# Fitting a nanobody to the helix and loop of a DUF1508 protein

The surface covered by this nanobody lies near the C-terminus of a DUF1508 domain-containing protein from Mycobacteriaceae. It consists of a helix bearing small hydrophobic and acidic side chains, and a neighbouring loop of leucine, isoleucine, glycine and alanine.

Target: MRLKGAKHVDYAMKCNKWYKLRPGDYTFTTWVGDDQLTYRVVRQQDGWLLSRKVAGAGLLILGAPAKTLSEAQAVAEADAEVGL

Starting nanobody: QVQLVESGGGSAQPGGSLRLSCAVSGSGFSIVILGWFRQAPGKQRELVARIQAEDGTTNYADSVKGRFTISRDNGWNTVYLQSNSLKPEDSAVYYCNVIVYSSSSGKAAAYWGQGTQVTVSS

Modelled complex:
Amino acid sequence: MRLKGAKHVDYAMKCNKWYKLRPGDYTFTTWVGDDQLTYRVVRQQDGWLLSRKVAGAGLLILGAPAKTLSEAQAVAEADAEVGL
Amino acid sequence: QVQLVESGGGSAQPGGSLRLSCAVSGSGFSIVILGWFRQAPGKQRELVARIQAEDGTTNYADSVKGRFTISRDNGWNTVYLQSNSLKPEDSAVYYCNVIVYSSSSGKAAAYWGQGTQVTVSS
Repeated sequence: MRLKGAKHVDYAMKCNKWYKLRPGDYTFTTWVGDDQLTYRVVRQQDGWLLSRKVAGAGLLILGAPAKTLSEAQAVAEADAEVGL
Repeated sequence: QVQLVESGGGSAQPGGSLRLSCAVSGSGFSIVILGWFRQAPGKQRELVARIQAEDGTTNYADSVKGRFTISRDNGWNTVYLQSNSLKPEDSAVYYCNVIVYSSSSGKAAAYWGQGTQVTVSS
């Protein structure tokens, strides 16, 4: 579904699945079956740290800080497609 | 594009061992996370083991801890699963999985192999 000029800009902005909690702190929540998965990307000195939390489980750090916010967010979205 | 080829499956006796391999091929991406999942008939696919490419951090399902070891060949895009002390409940199709990132496209994606059967006799 393609939208005209100004809607093209709105469409690009609507593709952002992430909620900004505060500057440098983003969250993305999704579901796999009955399990809620919450991803969080936090700005640190050396990049953007990605973590995942599943109800009833501890926090999982998903690698070293990514170089960009977009990379961390992209990896989280791919991880969500893999599931548990 | 990314291609994954699993090998090393087959039959084993209880207490035996198998070594699974998964070769990842393709260009234009960096590998972020590699892993093994399995699915037994009538059950949901479940994580077995994952390894993060950059720092080698591993994560294992509780059911395989102490028996299975995930590793990666630094010189080649191959991930391994050394499966020791096999039990009948380890019987399943094992799938290789990889998450890649392309800085040129700004996108990440998950890819799956076609699976390799592991059968442990009771």

Nothing here was measured: the structures are models, and every effect on binding is a computed judgement of the modelled interface. Numbering is sequential along each chain rather than following an antibody scheme. Mutations are always in the nanobody, and each mutant was compared with the current lead, initially the starting design.

## 1. R50Y, N59S and A108P

In CDR2, R50 formed a salt bridge with target D79 while lying near the like-charged target R52, and N59 grazed target L60. CDR3's A108 rested on target A74 and V75. Predicted binding was much weaker, and no reliable pose emerged. Losing the salt bridge or stiffening CDR3 could have been responsible, but the mutations were not separated.

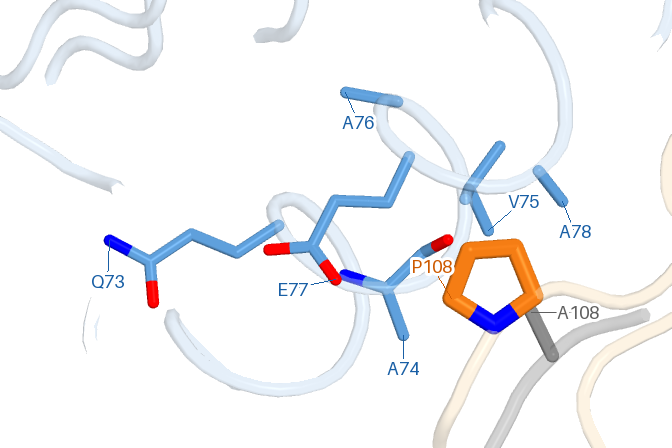
A108P laid onto the earlier pose near target A74, V75 and A78, with the old side chain gray, the new one orange and target residues blue. Dashes in these pictures mark polar contacts in a single prediction; a bond that most other predictions lack is treated as absent in the text.

## 2. T57E

T57, in CDR2, had no lasting contact with the target. Predicted binding was essentially unchanged. The glutamate found no partner either, although nanobody Q52 gained a hydrogen bond to the backbone of target A64.

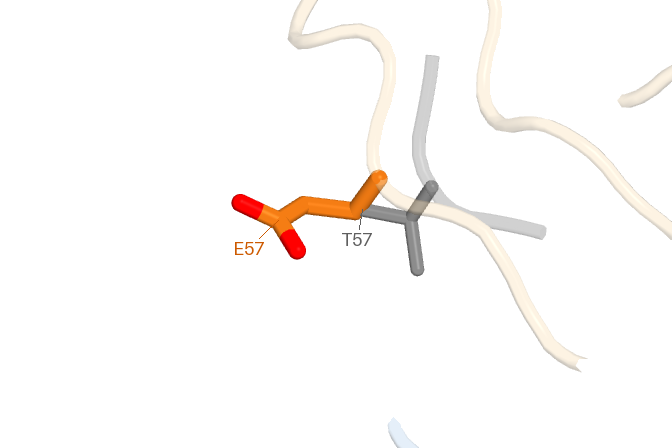
T57E, with no target residue near enough to draw.

## 3. I99F

CDR3's I99 sat against A78, D79 and V82 on the target helix. The mutant came out far behind in the prediction and could not be placed with confidence. Phenylalanine is also hydrophobic, so the problem was probably the size or shape of its ring.

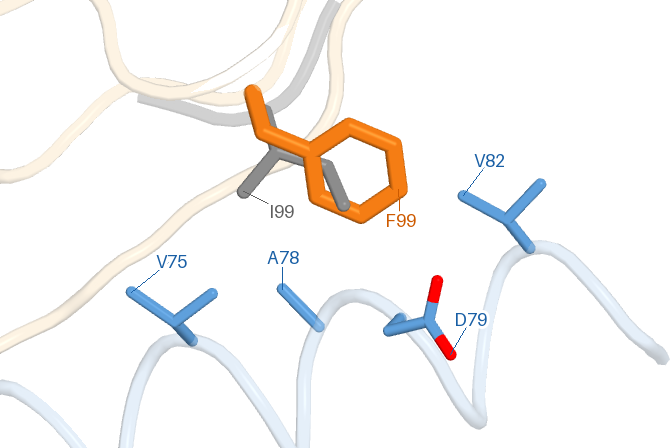
I99F beside target V75, A78, D79 and V82.

## 4. R50K, A108L and A109V

These mutations replaced the arginine paired with target D79, the alanine on target A74 and V75, and an alanine just reaching target A78. The predicted effect was strongly negative, leaving no dependable pose. Lysine keeps the charge but has less reach, and the larger CDR3 residues may have crowded the helix. Either could account for the result.

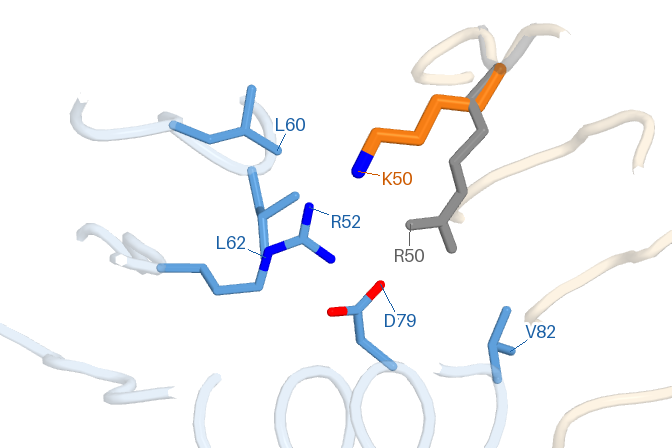
R50K laid onto the earlier pose near target R52, L60, L62, D79 and V82.

## 5. I99Y

Tyrosine took the place of the isoleucine lying on target A78, D79 and V82. Predicted binding was greatly reduced, again without a trustworthy pose. Adding a hydroxyl evidently did not make a ring acceptable here.

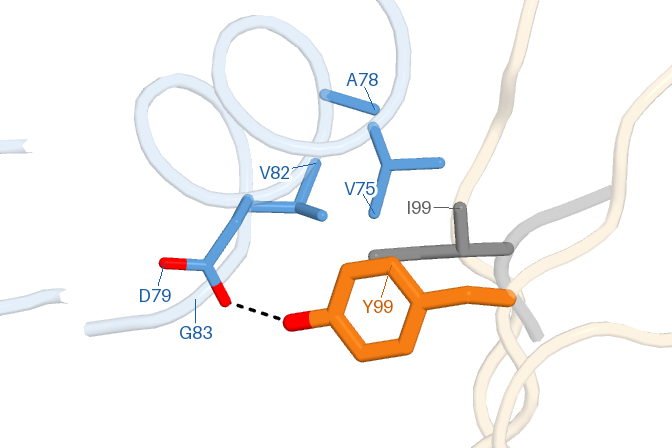
I99Y beside target V75, A78, D79, V82 and G83.

## 6. Q52S, Y101K and A109S

CDR2's Q52 hydrogen-bonded to the backbone of target I61 and G63 and lay against L62 and G63. In CDR3, Y101 covered target E71 and A74, while A109 brushed target A78. This mutant fell far behind in the prediction.

The pose shifted. S52 kept only the bond to I61, K101 merely grazed target A66, and S109 had no steady partner. Nanobody E54 and T57 settled onto target G63 and L60, respectively, but apparently could not offset the packing lost on both loop and helix.

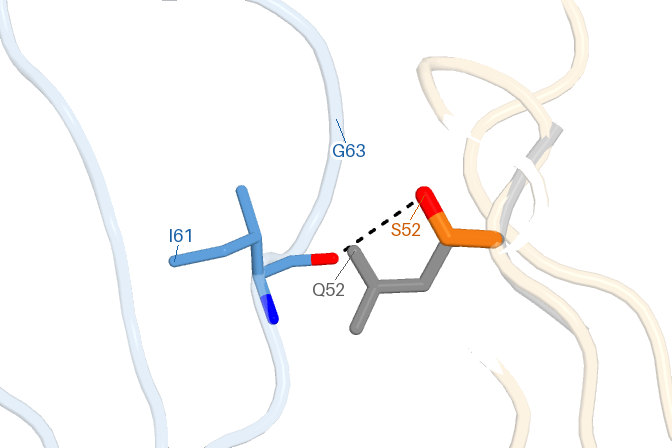
Q52S near target I61 and G63, with the old binder laid onto the new pose.

## 7. N97W

N97, at the base of CDR3, leaned on target V82. Predicted binding was weaker. Tryptophan still touched V82, but the pose moved, bringing nanobody L47 against target L84 and nanobody R50 against target L60. The bulky indole may have pushed the nanobody into a poorer fit.

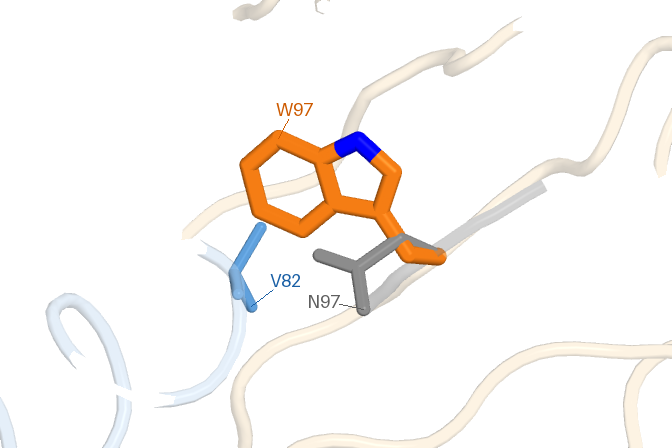
N97W near target V82, with the old binder laid onto the new pose.

## 8. E54S

CDR2's E54 only skimmed target A64. Predicted binding improved, and this mutant became the current lead. Serine nestled against A64 and hydrogen-bonded to its backbone. A short, neutral side chain probably suited this uncharged stretch of loop better than a long acidic one.

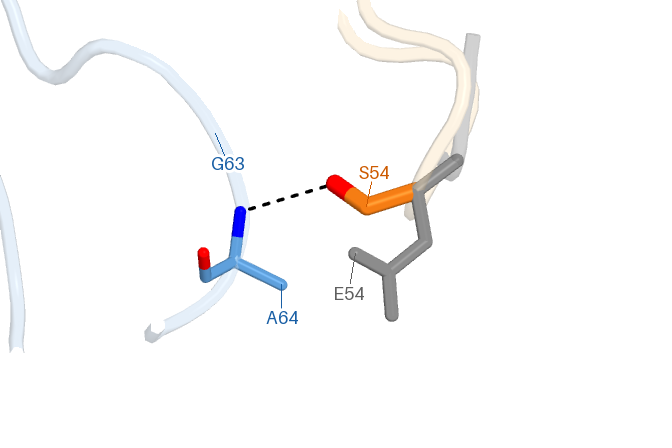
E54S beside target G63 and A64.

## 9. Q52T, S54W and Y101K

In the current lead, Q52 bonded to the backbone of target I61 and G63 and touched L62, S54 bonded to target A64, and Y101 lay on target E71 and A74. The prediction showed much weaker binding.

T52 hardly reached I61, and K101 hardly reached E71, despite their opposite charges. W54 lay on G63 and A64 without serine's hydrogen bond, and nanobody F37 gained contact with target L84. The lost backbone bonds and tyrosine packing are all plausible causes.

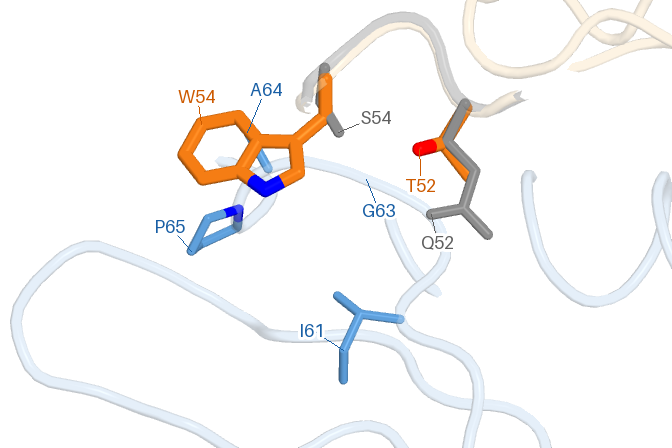
S54W and Q52T near target I61, G63, A64 and P65, with the old binder laid onto the new pose.

## 10. I99H

Histidine replaced the isoleucine contacting target A78, D79 and V82. The predicted effect was large and negative, with no convincing pose. Phenylalanine, tyrosine and histidine differ in polarity but all have flat rings, suggesting that this site preferred isoleucine's branched aliphatic shape.

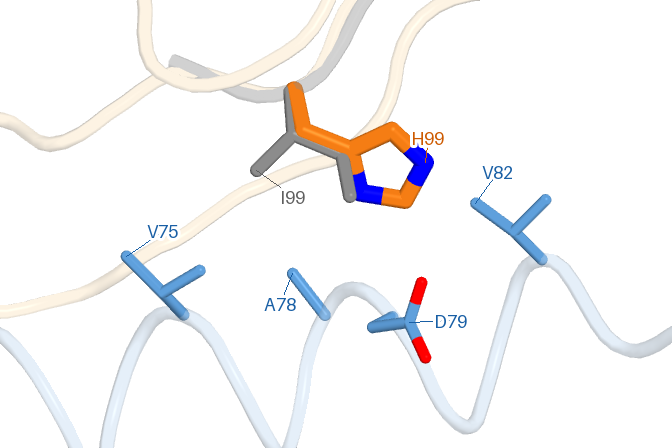
I99H laid onto the earlier pose near target V75, A78, D79 and V82.

## 11. G106H

CDR3's G106 made only glancing contact with target A74. Predicted binding stayed about level. Histidine was just as marginal a contact, consistent with a position at the rim of the interface.

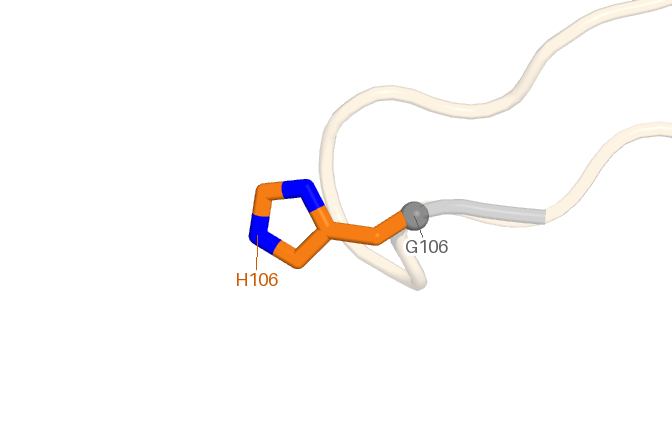
G106H with the old binder laid onto the new pose and no target residue near enough to draw.

## 12. D55T

D55, in CDR2, lightly touched target G63 and A64. The mutant came out ahead in the prediction and became the current lead, retaining E54S. Threonine packed against both residues. As at position 54, a neutral side chain probably sat more comfortably on the loop than a carboxylate, which is costly to remove from water without a partner.

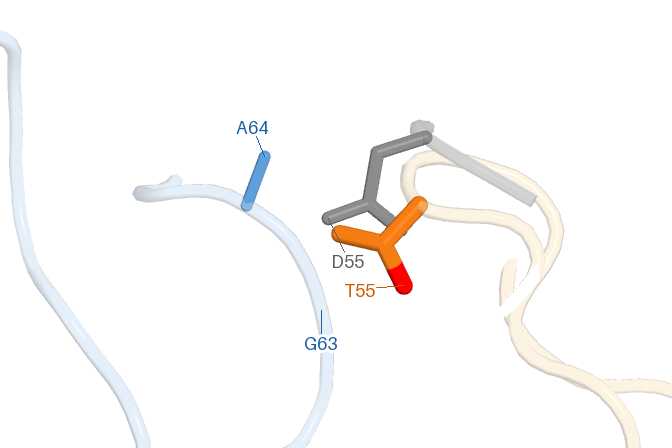
D55T beside target G63 and A64.

## 13. Q52F, T57D and A110P

Q52 bonded to the backbone of target I61 and G63 and rested on L62 and G63. T57 had no steady contact, and CDR3's A110 grazed target A78 and V82. Predicted binding was stronger, so all three mutations were carried into the current lead.

F52 gave up the hydrogen bonds but spread over target L60, L62 and G63. P110 fitted against target A78, E81 and V82, while D57 remained without a partner. Better packing on the loop, the helix or both probably explains the gain, though no single mutation can be credited.

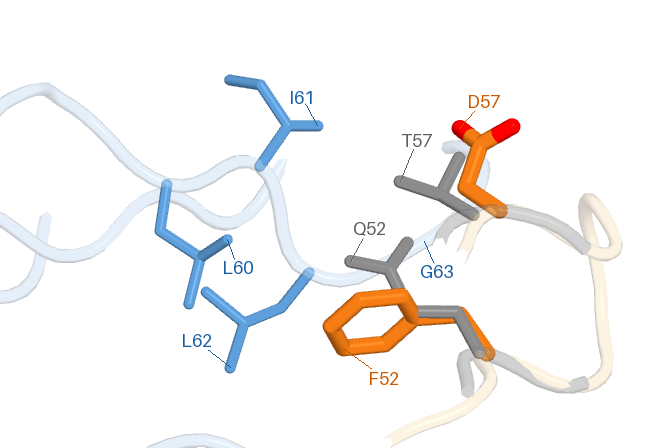
Q52F and T57D near target L60, I61, L62 and G63.

## 14. N97M

Methionine replaced the asparagine resting on target V82. The predicted effect was about neutral, and the current lead stayed. M97 kept the V82 contact, while the salt bridge from nanobody R50 to target D79 disappeared. A flexible chain seemed easier to accommodate here than tryptophan.

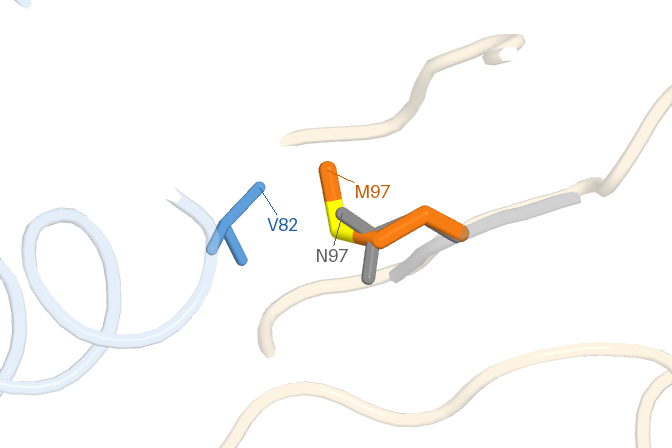
N97M beside target V82.

## 15. P110H

P110 sat on target A78, E81 and V82. Predicted binding showed no real change, so proline was retained. Histidine hydrogen-bonded to E81 and packed on E81 and V82, but lost A78, which may have been an even trade.

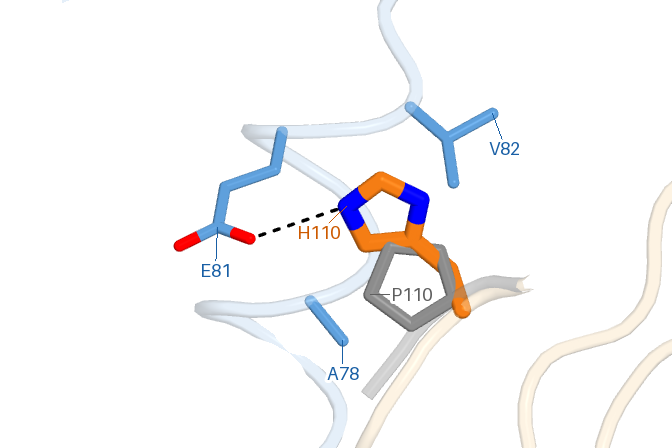
P110H beside target A78, E81 and V82.

## 16. V32L

CDR1's V32 lay against target V75. The mutant came out level in the prediction and was not kept. Leucine only brushed target E71 and V75, and nanobody Y101 lost contact with target A74. The contacts alone do not explain why this looser packing cost so little.

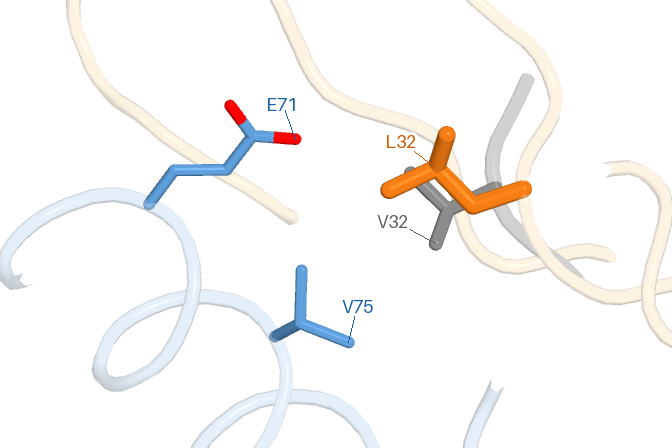
V32L near target E71 and V75.

## The final design and what the target wants

Mutant 13 was the best overall, combining Q52F, E54S, D55T, T57D and A110P. Its interface was confidently modelled, and its predicted binding was much stronger than the starting design's.

Final nanobody: QVQLVESGGGSAQPGGSLRLSCAVSGSGFSIVILGWFRQAPGKQRELVARIFASTGDTNYADSVKGRFTISRDNGWNTVYLQSNSLKPEDSAVYYCNVIVYSSSSGKAAPYWGQGTQVTVSS

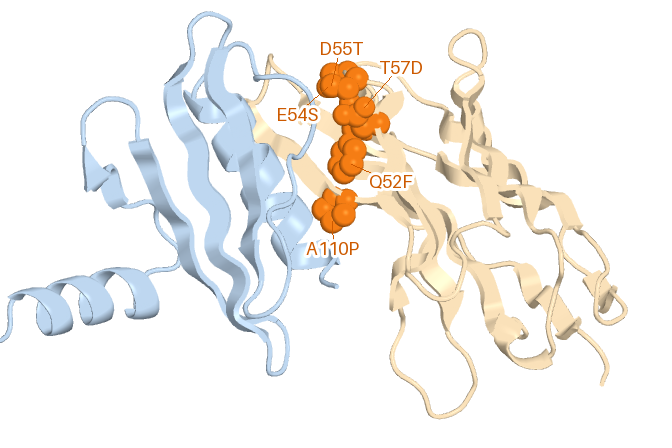
The final complex, with the target pale blue, the nanobody pale orange and side chains that differ from the start as orange spheres.

On the target helix, the predictions favor close packing. Nanobody I99 met target A78, D79 and V82, and every ring tried in its place was strongly disfavored. Nanobody V32, Y101 and A108 covered the stretch from target E71 to V75, while nanobody F37, N97, P110 and W112 surrounded target V82, whose backbone also accepted a hydrogen bond from nanobody R45. Asparagine or methionine served at position 97, and proline or histidine at 110.

On the target loop, the predictions favor small, neutral hydroxyl-bearing residues at nanobody positions 54 and 55, against target G63 and A64. Phenylalanine at 52, over target L60 and L62, was part of an improved combination. Positions 57 and 106 appeared tolerant.

Nanobody R50, Y101 and A108 are sensible to keep, although the mutants that lost them always carried other changes, and R50's salt bridge vanished in one mutant at no evident cost. The clearest things to avoid, according to the predictions, are aromatic rings at 99, tryptophan at 97 and acidic side chains at 54 and 55.